Designing a minibinder against an Actinoplanes PadR family regulator

How can a small helical protein complement a surface that mixes aromatic rings, charges of both signs and a loop containing glycine and proline? That is the problem posed by this site on a PadR family transcriptional regulator from Actinoplanes.

Target sequence: MDTTQLLKGVLDLACLAALRDEDGYGYDILRRLRTAGLTEVGDASVYGTLRRLFNAGLLTTYVVPSDEGPHRKYYALNPAGRAELQRSGKVWHGFASTMDDLLRERETA

Starting binder, 91 residues: GSKEELIELLEKLLDSKEQTEEQLLELIKVFKKYIKEDGKNPEKEEKFFKELKKILNYYRKYKDKSEKAQEYVLDYYKYFAVDVLDYLENQ

This is the structural model for those sequences.
């Protein structure tokens, strides 16, 4: 099992988290995830996830014009997206705590 | 068929770190073949095809410009590609 397989289960949460403090276009999100240590995340996965989250009503979008290149499509968390980030974050913390316990060598009574 | 060929090429270019004119021209050729042979919704598919030609024009305009301008063209393509893939998968 590698990082790519683990990411399949949590990429929605990761993308929501990457938008928590700042809006961004697709490459912003890719860079934030990779800088956080998810260096094997693929472009297709991130762009597809952003589309899925938008279609689920968790993101809004707006166009940012540029003098040097086509317009960029920016993503932002809306209130529903922020609520989902909080909810899914709690689910992740519970799961991660359970896995940490299972992976830790423990003495039995 | 031409639908599967289009899906395969869209995915290949979506995962690529860079674009070439030859790749975009091939994608245009395959998309045109799909519309002719396997198309399901002519109005929507023509809209996508016009968008793809727009991406080629952006590539030609910005390929010799700043790295940021080139990144914006690639970003535009990747958004387009996932839209088309979603459409093709949900036919």
């Amino acid at each position: 099992m590698d990082t790519t397989q683990l990411l399949k289960g949590v990429l929605d949460l990761a993308c929501l988290a990457a938008l928590r403090d700042e809006d961004g276009y697709g490459y912003d999100i890719l860079r934030r995830l990779r800088t956080a240590g998810l260096t094997e995340v693929g472009d297709a996965s991130v762009y597809g996830t952003l589309r899925r989250l938008f279609n689920a009503g968790l993101l809004t979008t707006y166009v940012v014009p540029s003098d040097e290149g086509p317009h960029r499509k920016y993503y932002a968390l809306n209130p529903a997206g922020r609520a989902e980030l909080q909810r899914s974050g709690k689910v992740w913390h519970g799961f991660a705590s359970t896995m940490d316990d299972l992976l830790r060598e423990r003495e039995t009574a | 068929g031409s639908k599967e060929e289009l899906i395969e090429l869209l995915e290949k270019l979506l995962d690529s770190k860079e674009q070439t004119e030859e790749q975009l021209l091939e994608l245009i050729k395959v998309f045109k073949k799909y519309i002719k042979e396997d198309g399901k919704n002519p109005e929507k598919e023509e809209k996508f095809f016009k968008e793809l030609k727009k991406i080629l024009n952006y590539y030609r305009k910005y390929k010799d410009k700043s790295e940021k301008a080139q990144e914006y063209v690639l970003d535009y393509y990747k958004y387009f590609a996932v839209d088309v893939l979603d459409y093709l998968e949900n036919q």

All structures and outcomes here are computed estimates, not measurements. Each round makes replacements in the best design so far and is judged against it.

Problem: Is Y58F+S66A likely to make the binder stickier toward the target?

Solution: No, it is predicted to be less sticky, and the starting design stays. Binder position 58, in helix 3, still rests on target Pro70 without its hydroxyl, while the binder's loop residue 66 loses a faint contact with target Glu68. Binder Ala69 also leaves that glutamate. Either replacement could be responsible.

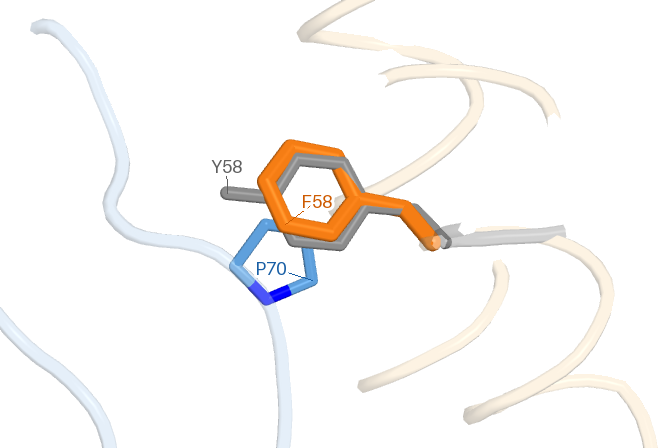
Y58F beside target Pro70, with the old side chain gray, the new one orange and target residues blue. The close-ups each come from a single predicted structure, whose polar contacts are dashed; the text goes by what most predictions agree on, which may be fewer bonds.

Problem: Does the binder attach better after D75E+Y76P?

Solution: No, it is predicted to attach far less well. In binder helix 4, Asp75 lies against target Tyr25, Tyr27 and Tyr47, hydrogen-bonding to the last, and binder Tyr76 touches target Pro70. The variant cannot be placed reliably. Proline may disrupt the helix, and glutamate may be too long.

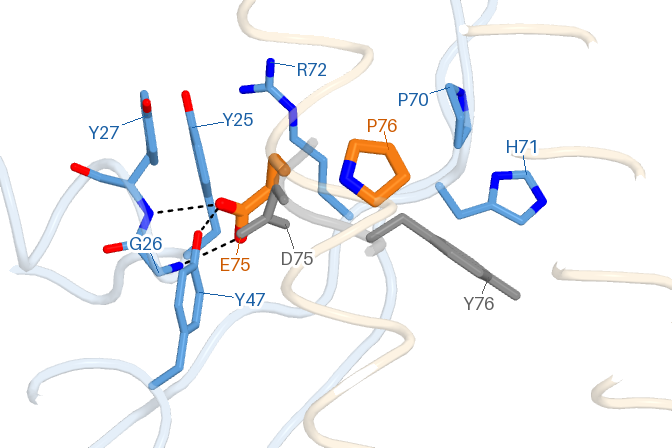
D75E+Y76P near target Tyr25, Tyr27, Tyr47 and Pro70.

Problem: Is binding lost, preserved or gained with V73I+D75T+K78M?

Solution: Predicted binding declines steeply. Besides Asp75, this changes binder Val73, which touches target Pro70, and binder Lys78, which forms a salt bridge with target Asp43 and a hydrogen bond with target Tyr27. No dependable bound arrangement emerges, so blaming the missing charges is only an inference.

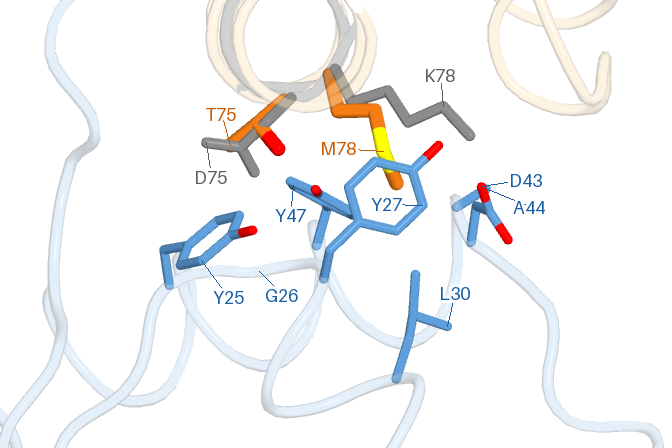
D75T+K78M overlaid on the earlier design's pose, near target Tyr25, Tyr27, Asp43 and Tyr47.

Problem: If you try K54E+A69S, what outcome for binding do you anticipate?

Solution: An improvement is predicted, and both replacements carry forward. Binder Ala69 only leans on target Glu68, whereas serine hydrogen-bonds to its backbone, and binder Tyr72 gains contact with target Gly69. Binder position 54 has no lasting contact either way, making serine the likelier contributor, though it is not tested alone.

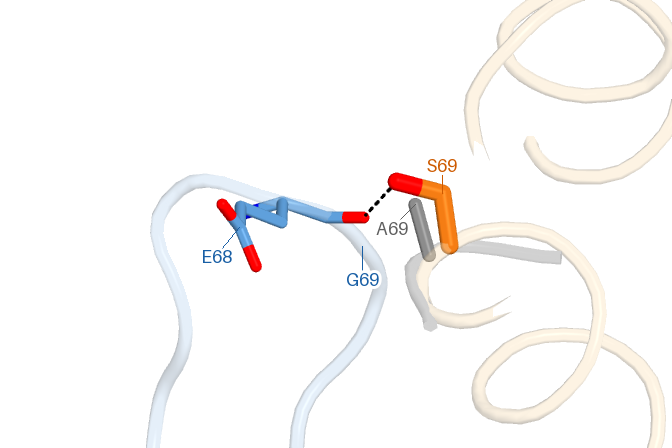
A69S beside target Glu68 and Gly69.

Problem: How would Y76I+K78H change the binder's engagement with the target?

Solution: It greatly weakens predicted engagement. Binder position 76 still touches target Pro70. Binder His78 stays against target Asp43 and Tyr47 but lacks lysine's salt bridge. Histidine is shorter and mostly uncharged, which may explain part of the decline.

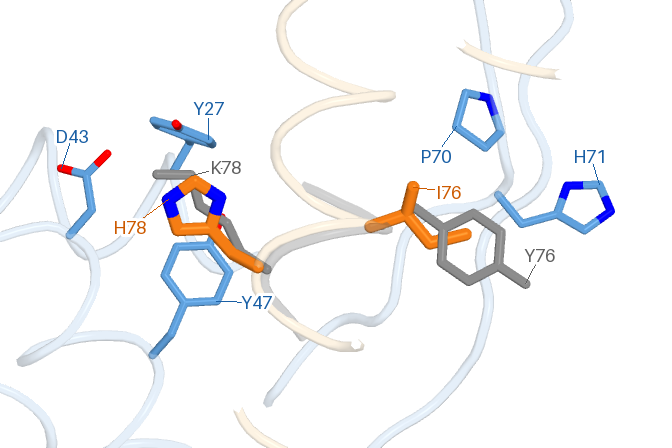
Y76I+K78H near target Asp43, Tyr47 and Pro70.

Problem: Is Y79N likely to make the binder stickier?

Solution: Yes, it is predicted to be stickier, and Asn79 is kept. Both side chains reach target Tyr47 and Lys73 from helix 4, but the hydrogen bond switches from target His71 to target Tyr75. This lone replacement suggests that a compact amide suits the spot better than a bulky ring.

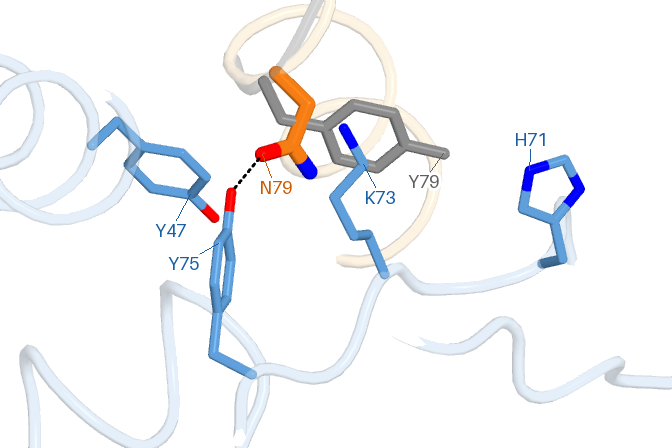
Y79N among target Tyr47, His71, Lys73 and Tyr75.

Problem: After S69H+N79Y, does the binder attach better than before?

Solution: No, modelled attachment is much poorer. Binder His69 touches target Glu68 without serine's backbone hydrogen bond, and restoring binder Tyr79 forfeits the bond to target Tyr75. Both recently acquired bonds disappear, which plausibly explains the drop.

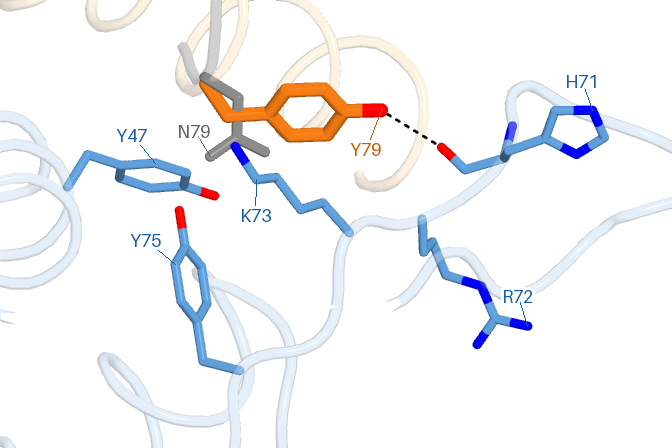
N79Y near target Tyr47, Lys73 and Tyr75.

Problem: Is binding lost, preserved or gained with D15E?

Solution: Predicted binding is roughly preserved, and the replacement is not adopted. Either acid, in binder helix 1, only grazes target Ala44. Binder Lys78 loses its hydrogen bond to target Tyr27, suggesting that this bond matters little.

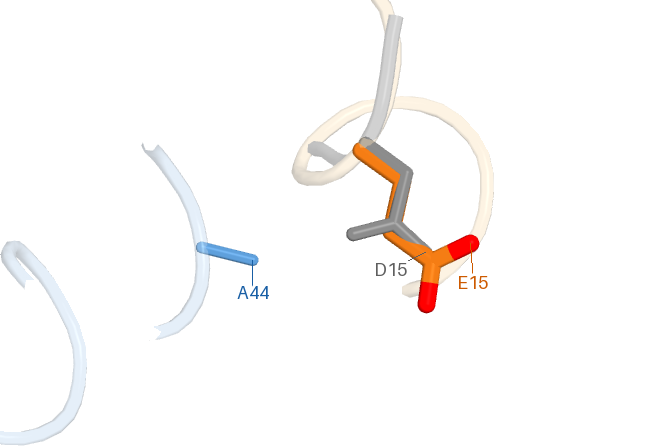
D15E beside target Ala44.

Problem: What would you anticipate from E71A+Y72R+K78L?

Solution: A large decline is predicted. Binder Ala71 gives up glutamate's hydrogen bond to target Tyr25 and salt bridge to target Arg31, while binder Leu78 cannot pair with target Asp43. Binder Tyr72, which spans target Tyr25 and the loop around Pro70, becomes a positive charge close to the target's own Arg72. Any of these changes could hurt.

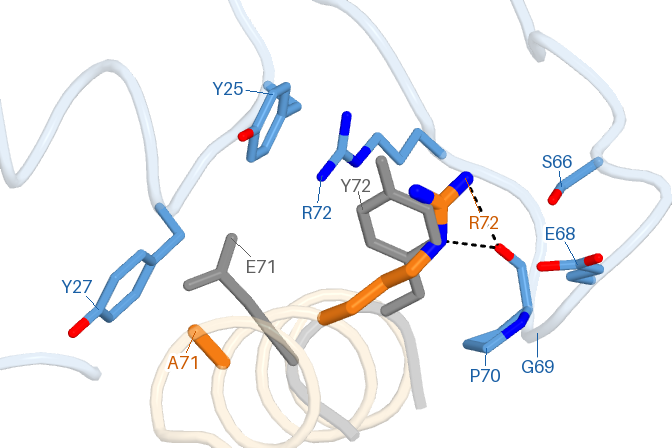
E71A+Y72R near target Tyr25, Tyr27, Pro70 and Arg72.

Problem: How would Y62R+Y72K change engagement?

Solution: Computed engagement weakens sharply. Binder Tyr62 lies along the target loop and hydrogen-bonds to its Gly69 backbone, whereas arginine finds no stable partner. Binder Lys72 makes new hydrogen bonds to the loop but abandons target Tyr25 and Pro70. The new polar contacts apparently cannot replace the two rings.

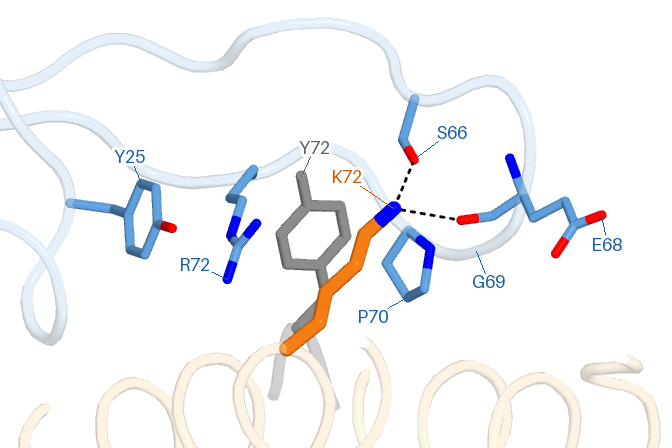
Y72K near target Tyr25, Ser66, Glu68, Pro70 and Arg72.

Problem: Is K17L+E71D likely to make the binder stickier?

Solution: No, it is expected to be less sticky. Leucine removes a salt bridge from the binder's loop residue 17 to target Asp43. Binder Asp71 keeps its charge but loses target Tyr25 and Arg31 and only brushes Tyr27, probably because it is one carbon shorter. The two effects cannot be separated.

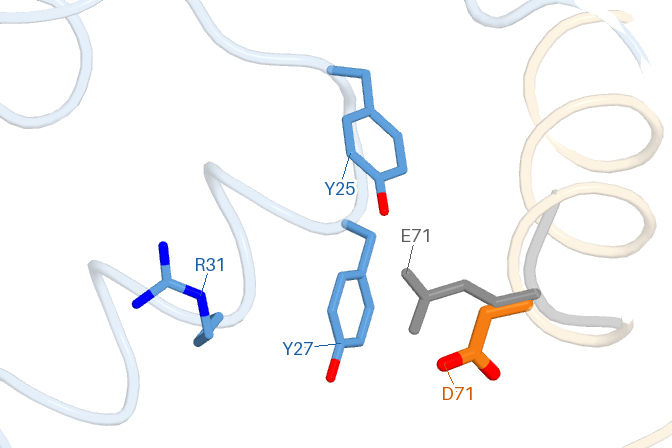
E71D near target Tyr25, Tyr27 and Arg31.

Problem: Does the binder attach better after L14A+D15E+A81Q?

Solution: Yes, it is predicted to attach better, and all three replacements are kept. Binder Leu14 rests on target Ala44, while alanine only skims it and Asp43. Binder position 15 still grazes target Ala44, and binder position 81 has no persistent contact before or after. Elsewhere, binder Asp75 gains a hydrogen bond to the target Lys73 backbone, but binder Tyr62 leaves target Pro70. These contacts do not clearly explain the gain.

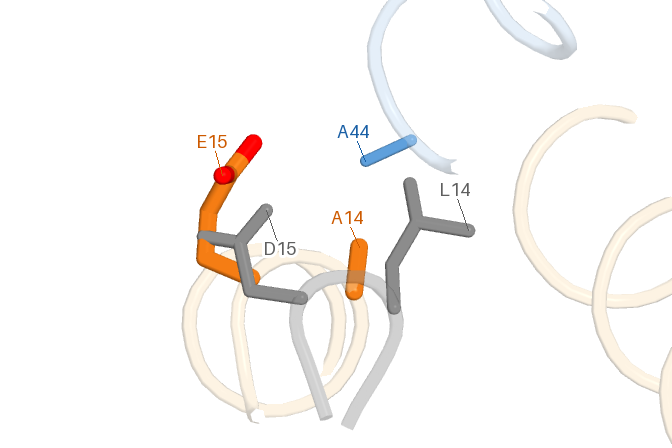
L14A+D15E beside target Ala44.

Problem: Is binding lost, preserved or gained with Y58W+E71D?

Solution: Predicted binding falls greatly. Binder Trp58 retains contact with target Pro70, while binder Asp71 again loses target Tyr25 and Arg31. The repeat supports a need for glutamate's reach, although tryptophan's bulk may contribute.

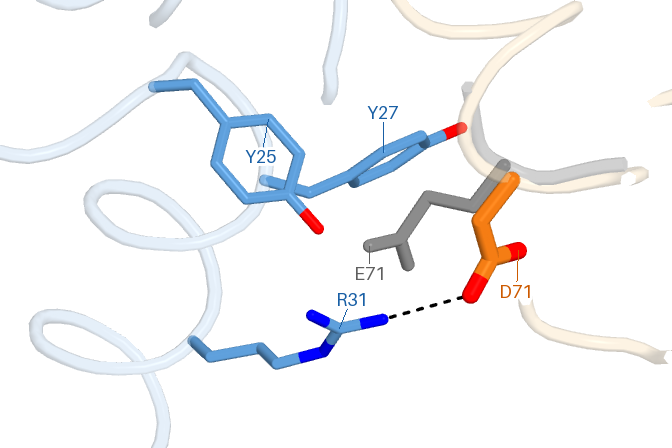
E71D beside target Tyr25, Tyr27 and Arg31.

Problem: If you try Y62V, what do you anticipate?

Solution: A decline is predicted. Binder Val62 scarcely reaches target Glu68 and loses tyrosine's packing and backbone hydrogen bond at target Gly69. This single change suggests that the long, hydroxyl-tipped ring helps hold the loop.

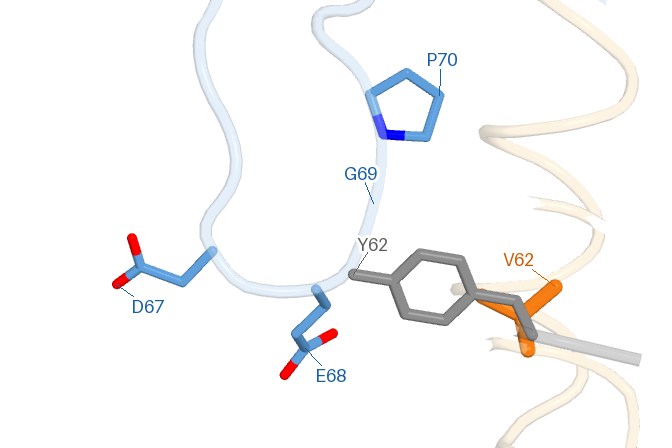
Y62V near target Asp67, Glu68, Gly69 and Pro70.

Problem: How would Y62T+E71W change engagement?

Solution: Modelled engagement is far weaker. Binder Thr62 has a hydroxyl but seems too short to reach target Gly69. Binder Trp71 lies against target Tyr27 and Arg31 without glutamate's salt bridge or hydrogen bond, so bulk appears a poor substitute.

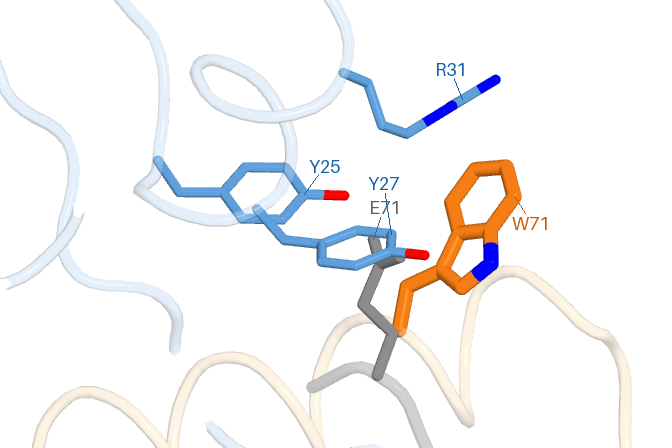
E71W near target Tyr25, Tyr27 and Arg31.

Problem: Is K68Q+D75P likely to make the binder stickier?

Solution: No, it is predicted to be far less sticky, and its placement is uncertain. Glutamine removes the charge that pairs binder Lys68 with target Glu68. Proline removes the binder carboxylate that sits among the target's tyrosines, and may also distort helix 4.

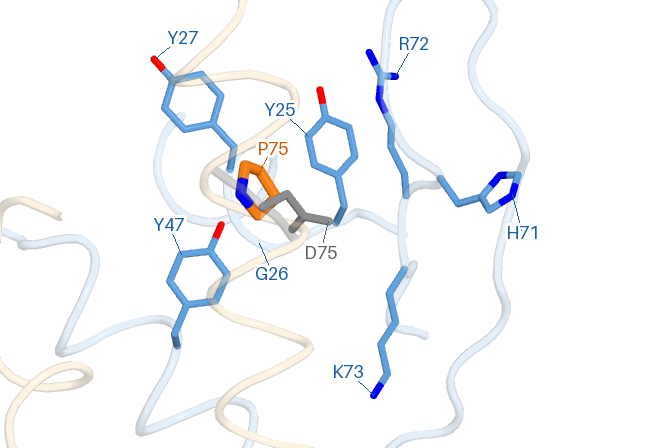
D75P near target Tyr25, Tyr27, Tyr47 and Lys73.

The best design overall carries L14A+D15E+K54E+A69S+Y79N+A81Q. It is predicted to bind far better than the start, with a confidently modelled interface.

Final sequence: GSKEELIELLEKLAESKEQTEEQLLELIKVFKKYIKEDGKNPEKEEKFFKELKEILNYYRKYKDKSEKSQEYVLDYYKNFQVDVLDYLENQ

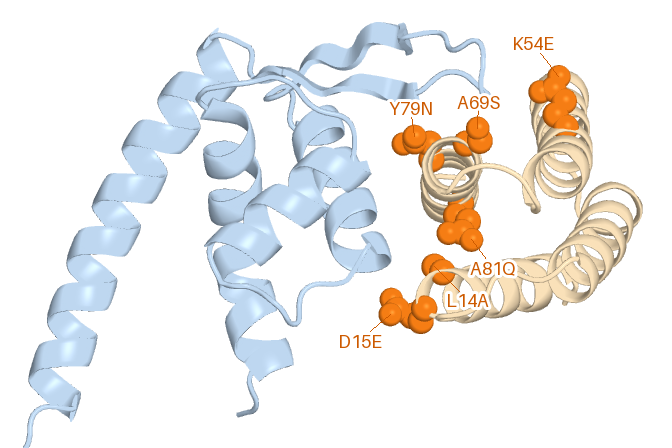
The final complex, with the target pale blue, the binder pale orange and side chains that differ from the start as orange spheres.

The predictions favor an interface carried by binder helix 4, with charges of suitable reach: Glu71 for target Tyr25 and Arg31, Asp75 among target Tyr25, Tyr27 and Tyr47, and Lys78 for target Asp43. Evidence for these three comes from combined replacements. Binder Asp83 and Asp86 also pair with target Arg51, but remain untested.

Along the target loop, the predictions favor binder tyrosines at 62 and 72 and a small hydrogen-bonding serine at 69, while binder position 79 does better with asparagine than tyrosine. They argue against prolines in helix 4, short side chains at 62, basic residues in place of the loop-facing rings, shortening Glu71, and removing the charges at 71, 75 or 78.